Student: The target is the bacterial ubiquinone biosynthesis O-methyltransferase: MQPCPLCQHLHADKFHQDKHRRYYRCQHCYLIYVDEADRFDAKAEKAHYDCHKNNLEDEGYRTFLSRFSEPLLLRVGETPQQGLDFGCGPGPLLAHMMRDAGHHIELYDIYYAPDKSVLNTQYDFVSCTEAIEHFYQPQNELELLLGLVKPGGWLGIMTKLARDESAFATWHYKNDLTHVIFFSKETFEFIATRYQLELQFVGNDVILLRKTQ

The starting minibinder is: DDDDDDDEEEDMEEMMYKLKRMQRALRSGKPISDEAFELFAIEFASFLEDHPGINSEEYRAYFKEILPLFMKQQQ

This is the structural model for those sequences.
Amino acid sequence: MQPCPLCQHLHADKFHQDKHRRYYRCQHCYLIYVDEADRFDAKAEKAHYDCHKNNLEDEGYRTFLSRFSEPLLLRVGETPQQGLDFGCGPGPLLAHMMRDAGHHIELYDIYYAPDKSVLNTQYDFVSCTEAIEHFYQPQNELELLLGLVKPGGWLGIMTKLARDESAFATWHYKNDLTHVIFFSKETFEFIATRYQLELQFVGNDVILLRKTQ
Amino acid sequence: DDDDDDDEEEDMEEMMYKLKRMQRALRSGKPISDEAFELFAIEFASFLEDHPGINSEEYRAYFKEILPLFMKQQQ
């Protein structure tokens, strides 16, 4: 049995199995993760990512992103600040929305904006929307994200939160086979405690973490 | 349970958004790989299997248009 990819704990429950994949739930941090043998090929993952992360001038997608940008920008404030959109995709609508609010936004995406020089500094805030569920090494990626945030700054994450097994069994979010990990409220509470962060949930898919030191 | 109705409604909205996005991408001529389309088709089939009690006519109508657009792209 593979260790938890977030906390390295060795014990997990068999959480669920559908006709495509097996899912485990860490007994320590409650991360739900897909069995390594059942994960979809990395090449196909990129092709699927291209379909999902298209930046379109789309009222529905703008409305969706507003559920994230509004609470984040409320915490950041009106004074122009420096932000990073991590995992921005091919046409970064979120970054445009935050620039319209008066902030300077750098972009990073392993495929579409791969200039790692933007990762050599810290930001007043970092956004990570529709990306964390694709992290194969979530411990490393989370520590990278937190390292990009200045003391007193914010990390905003948008991802749907897993509930119990009965809700998970028919939850469409698991049917995207490129989603390899699923976060619960308990998992973010673990993260907040482990990294000494302030934690706020907004709705069912927005997580705001403040770096206190 | 009370939460089951809210979850199903969210899933329906998400799937409709993905159907509309795939249709727009194909109509705009953006190349969609065989692998990406296979993943999309699996996701749609799983949605229908997980929600057998919903009215799926509109969802199926979108997919019925999407498939020929993808096949035409292969020419």

Tutor: Every structure and binding outcome here is a prediction, with no measurement behind it.

Student: What does p.Glu35Asp do to the binder?

Tutor: It comes out level in the prediction, so the starting design remains the incumbent. Both side chains, in the binder's second helix, rest against target Ala44, suggesting that the extra length matters little.

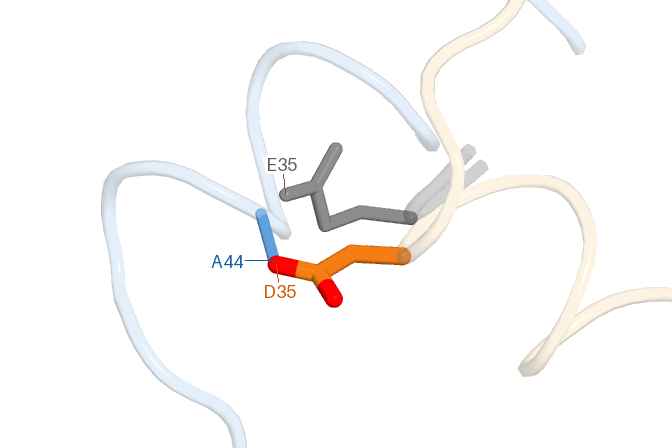
Binder p.Glu35Asp beside target Ala44, with the old side chain gray, the new one orange and the target's residues blue. Here and below, any dashes link polar atoms that lie close in one sampled model; the text goes by what most predictions agree on, which may be fewer bonds.

Student: And p.Lys18Arg, in the first helix?

Tutor: That candidate falls behind in the prediction. Lys18 lies against target His52 and forms a salt bridge with target Asp176. Arginine keeps the charge, but its broader tip may fit poorly. That is a guess, since the candidate has no reliable placement on the target.

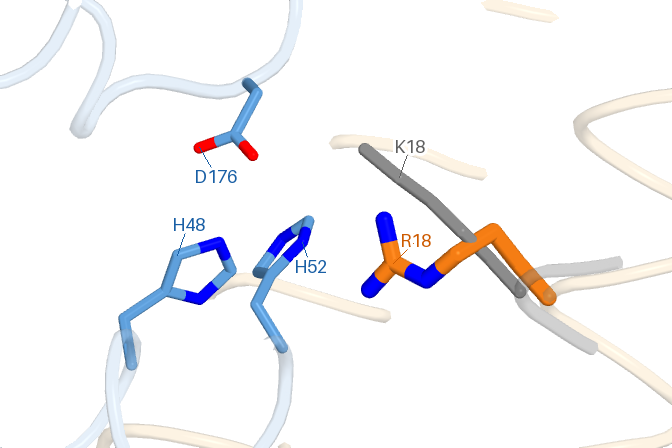
Binder p.Lys18Arg near target His48, His52 and Asp176.

Student: How does p.Glu43Lys fare?

Tutor: It brings a large predicted loss. Glu43, in the second helix, hydrogen-bonds to target His172 and touches Asn175 and Asp176. Lysine might seem a better neighbor for that negative aspartate, yet the binding arrangement becomes uncertain. The glutamate's fit probably outweighs any repulsion.

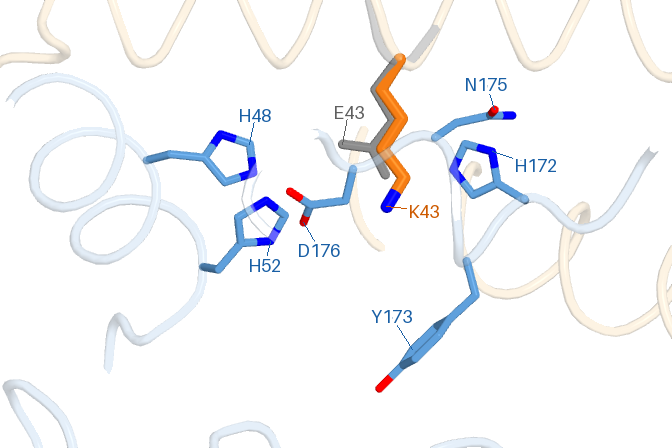
Binder p.Glu43Lys, laid onto the earlier design's pose, near target His172, Asn175 and Asp176.

Student: What about p.Glu49Asp?

Tutor: The prediction is essentially unchanged, and Glu49 stays. Either acid reaches from the second helix to pair with target Lys19, so charge seems more relevant than length.

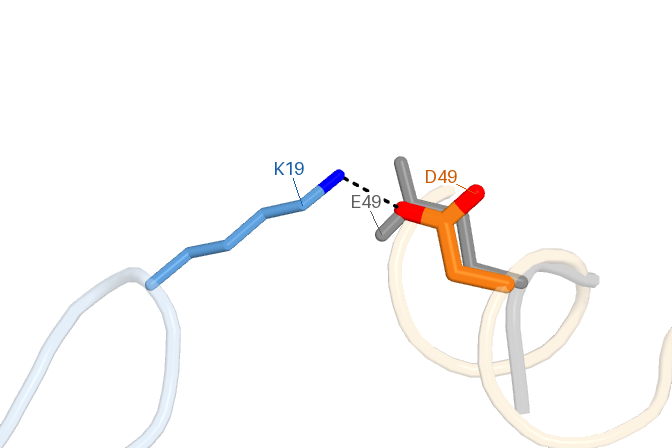
Binder p.Glu49Asp beside target Lys19.

Student: What happens with p.Asp7Arg?

Tutor: It comes out ahead in the prediction and becomes the incumbent. Asp7, in the first helix, has a salt bridge to target Arg163. Arginine gives that up and sits near a like charge, but it hydrogen-bonds to the target's Leu161 backbone and lies against Trp171. Those contacts apparently compensate in this setting.

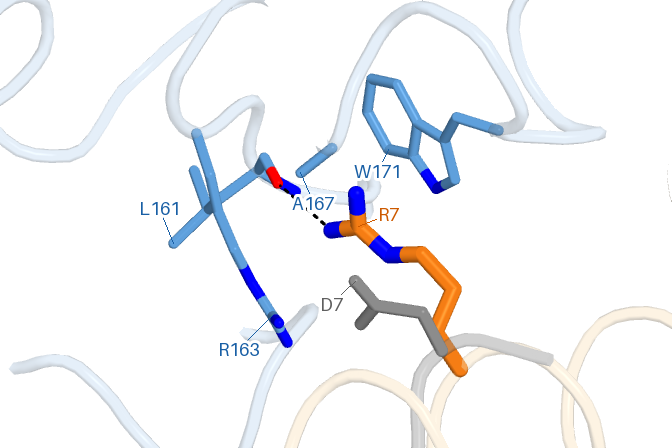
Binder p.Asp7Arg among target Leu161, Arg163 and Trp171.

Student: And p.Asp50Glu on top of that?

Tutor: The predicted result is a tie, so Asp50 stays. Both acids hydrogen-bond from the second helix to target Asn175. Glutamate trades contact with target Thr170 for a salt bridge to Lys174, seemingly an even exchange.

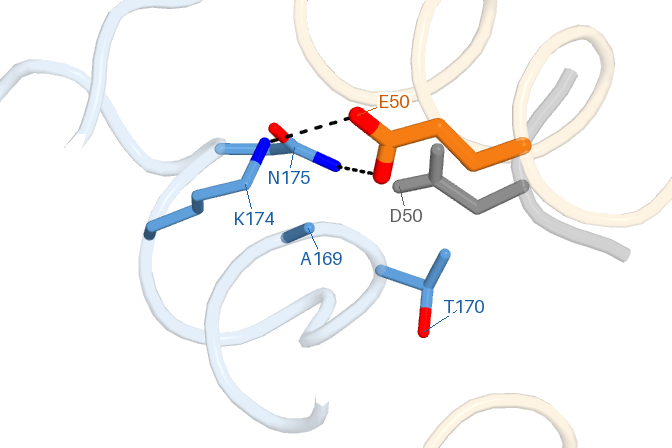
Binder p.Asp50Glu near target Thr170, Lys174 and Asn175.

Student: What does p.Glu14Tyr give?

Tutor: A predicted loss, and the incumbent stands. Glu14, in the first helix, forms a salt bridge with target Lys160. Tyrosine leans on target His172 instead, and its neutral ring probably cannot make up for the missing charge pair.

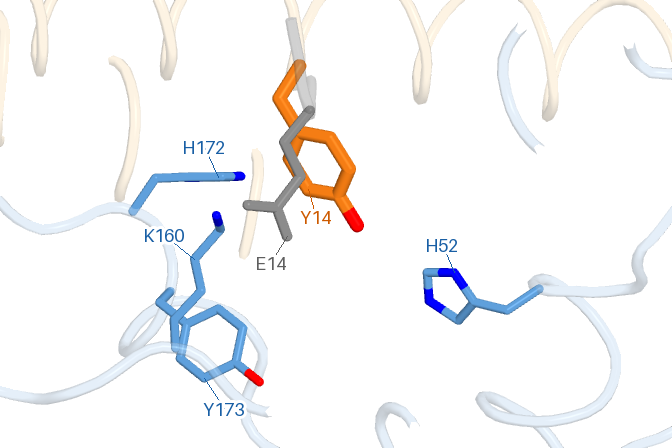
Binder p.Glu14Tyr near target Lys160 and His172.

Student: How about p.Asp11Asn?

Tutor: This candidate takes over as incumbent with a predicted gain. Asp11, in the first helix, touches target His172 and hydrogen-bonds to its backbone. Asparagine keeps both contacts, adds a bond to the target's Thr170 backbone and meets Trp171. Its amide can donate hydrogen bonds, unlike a charged aspartate, which plausibly suits this stretch of backbone. The binder also shifts, and its Glu10 picks up target Lys160 and Trp171, so the benefit may be spread out.

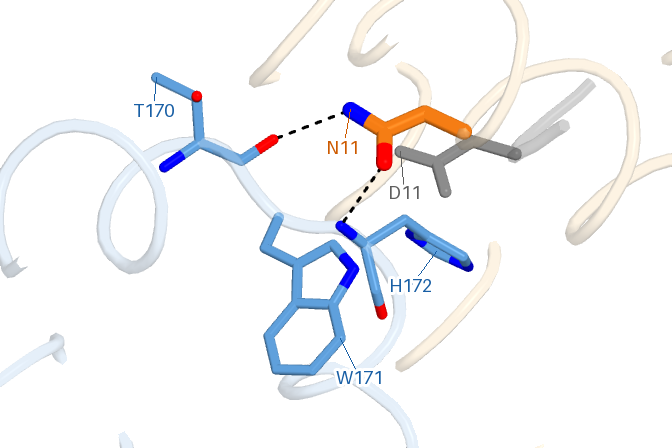
Binder p.Asp11Asn beside target Thr170, Trp171 and His172.

Student: With Asn11 in place, what does p.Arg7Asp do?

Tutor: It comes out behind in the prediction, so Arg7 stays. Here arginine bonds to the target's Ala167 backbone and rests on Ala167 and Trp171. Aspartate restores the salt bridge to target Arg163 but surrenders those contacts, and binder Glu10 loses its bond to Trp171. Together, that seems to cost more than the bridge returns.

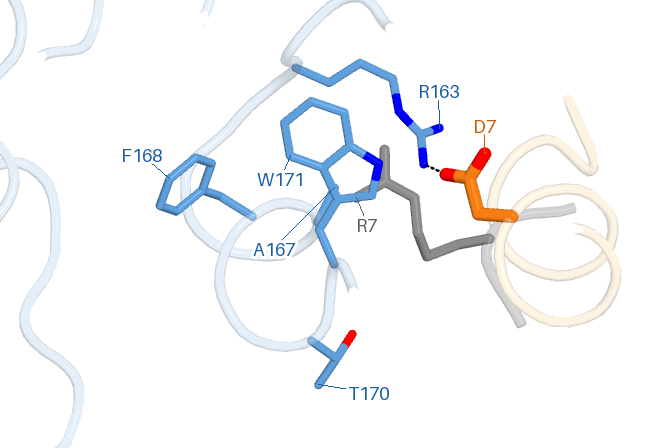
Binder p.Arg7Asp near target Arg163, Ala167 and Trp171.

Student: And p.Asp3Glu?

Tutor: Neither gain nor loss is predicted, and Asp3 remains. From the binder's opening loop, either acid forms a salt bridge with target Arg163, which may explain the tie.

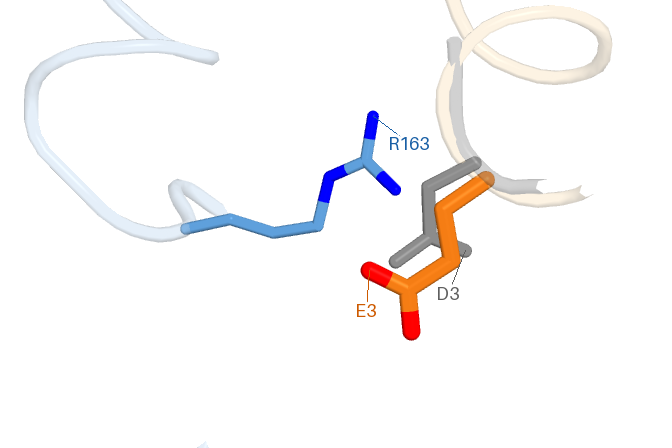
Binder p.Asp3Glu beside target Arg163.

Student: What comes of p.Met15Ala?

Tutor: A predicted gain makes it the incumbent. Both residues touch target His172 from the first helix. With alanine, binder Asp50 and His51 make contact with target Thr170, so the smaller side chain may let the second helix and the loop after it settle better. Meanwhile binder Arg7 loses its bond to target Ala167 and presses against Arg163, and binder Glu10 lets go of target Trp171.

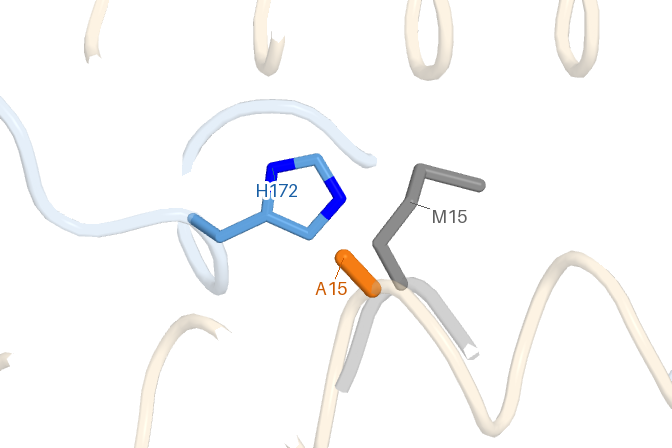
Binder p.Met15Ala beside target His172.

Student: What about p.Tyr59Gln?

Tutor: It draws level in the prediction, leaving Tyr59 in place. This position is in the third helix, and neither residue keeps a lasting contact with the target.

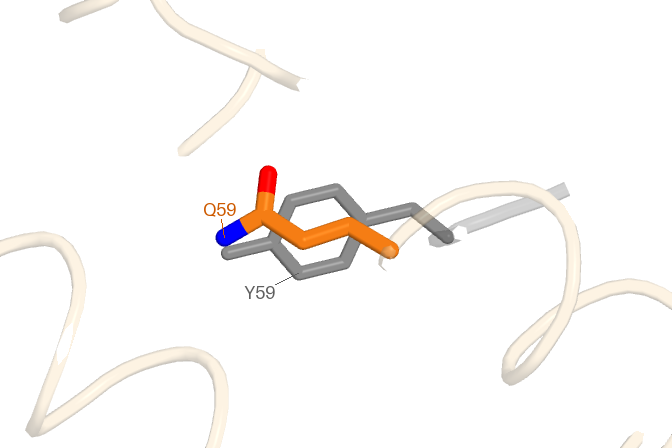
Binder p.Tyr59Gln, with no target residue close enough to draw.

Student: How does p.Ser46Tyr do?

Tutor: The candidate ends up behind in the prediction and is dropped. Ser46, in the second helix, touches target Asn175. Tyrosine keeps that, reaches target Lys19 and His20, and hydrogen-bonds to Asp18. However, binder Ala15 loses target His172, while binder Asp50 and His51 lose contacts with target Thr170. The bulky ring may be wedging that region away.

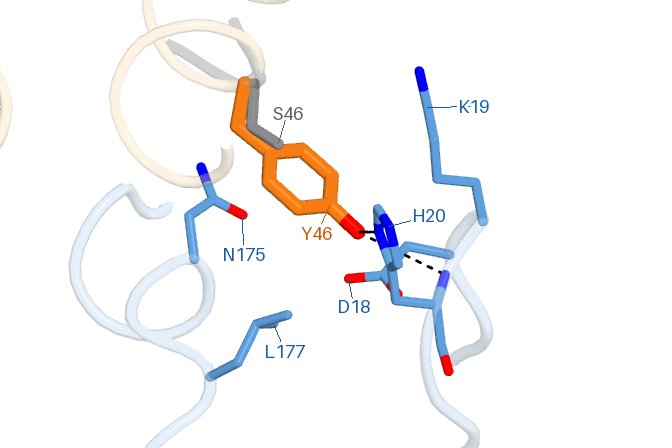
Binder p.Ser46Tyr among target Asp18, Lys19, His20 and Asn175.

Student: And p.Arg21Leu?

Tutor: Predicted binding holds about steady, and Arg21 is kept. Both side chains lie against target His52 from the first helix, which suggests that a positive charge is dispensable here.

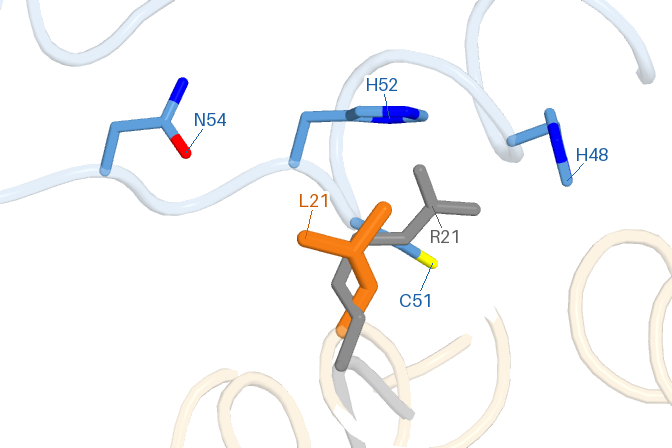
Binder p.Arg21Leu near target His52.

Student: With Ala15 in place, what does p.Arg7Asp do?

Tutor: This time it comes out ahead in the prediction and becomes the incumbent. Arg7 touches target Ala167 and the like-charged Arg163, but no longer has a backbone hydrogen bond. Aspartate replaces that repulsion with a salt bridge, although binder Glu10 loses contact with target Lys160 and binder Glu43 loses its bond to target His172. Arginine apparently pays only while it can bond to the backbone and lie on target Trp171.

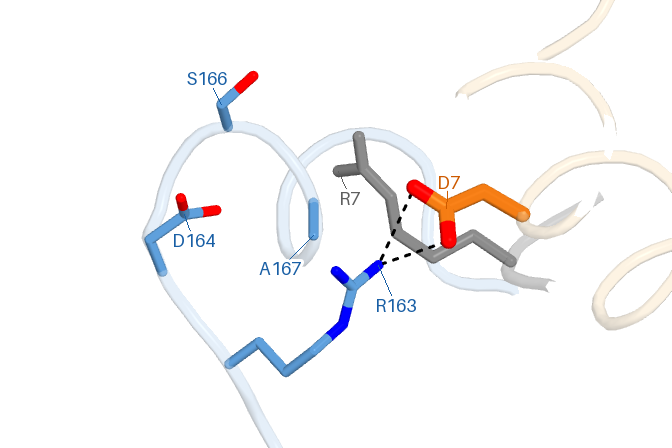
Binder p.Arg7Asp near target Arg163 and Ala167.

Student: Which design is best overall?

Tutor: That one, carrying p.Asp11Asn + p.Met15Ala. It shows a large predicted gain over the start, with a confidently modelled interface: DDDDDDDEEENMEEAMYKLKRMQRALRSGKPISDEAFELFAIEFASFLEDHPGINSEEYRAYFKEILPLFMKQQQ

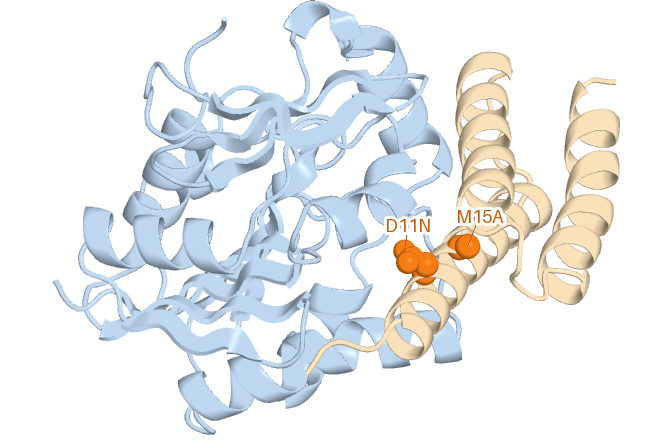
The whole final complex, with the target pale blue, the binder pale orange and the side chains that differ from the start as orange spheres.

Student: So what does this target want from a binder?

Tutor: The predictions favor a binder whose first two helices fit closely around the target's Thr170 to Asp176 stretch, especially His172. They favor a neutral amide at binder position 11 to bond with that backbone, and small side chains at 15 and 46. Binder Glu14 belongs near target Lys160, Lys18 opposite target Asp176, and Glu43 against target His172 and Asn175. With Ala15 present, aspartate is preferred at position 7, facing target Arg163.

Either acid serves at binder positions 3, 35, 49 and 50, while 21 accepts leucine and 59 glutamine. The predictions argue against tyrosine at 14 or 46, arginine at 18 and, above all, lysine at 43.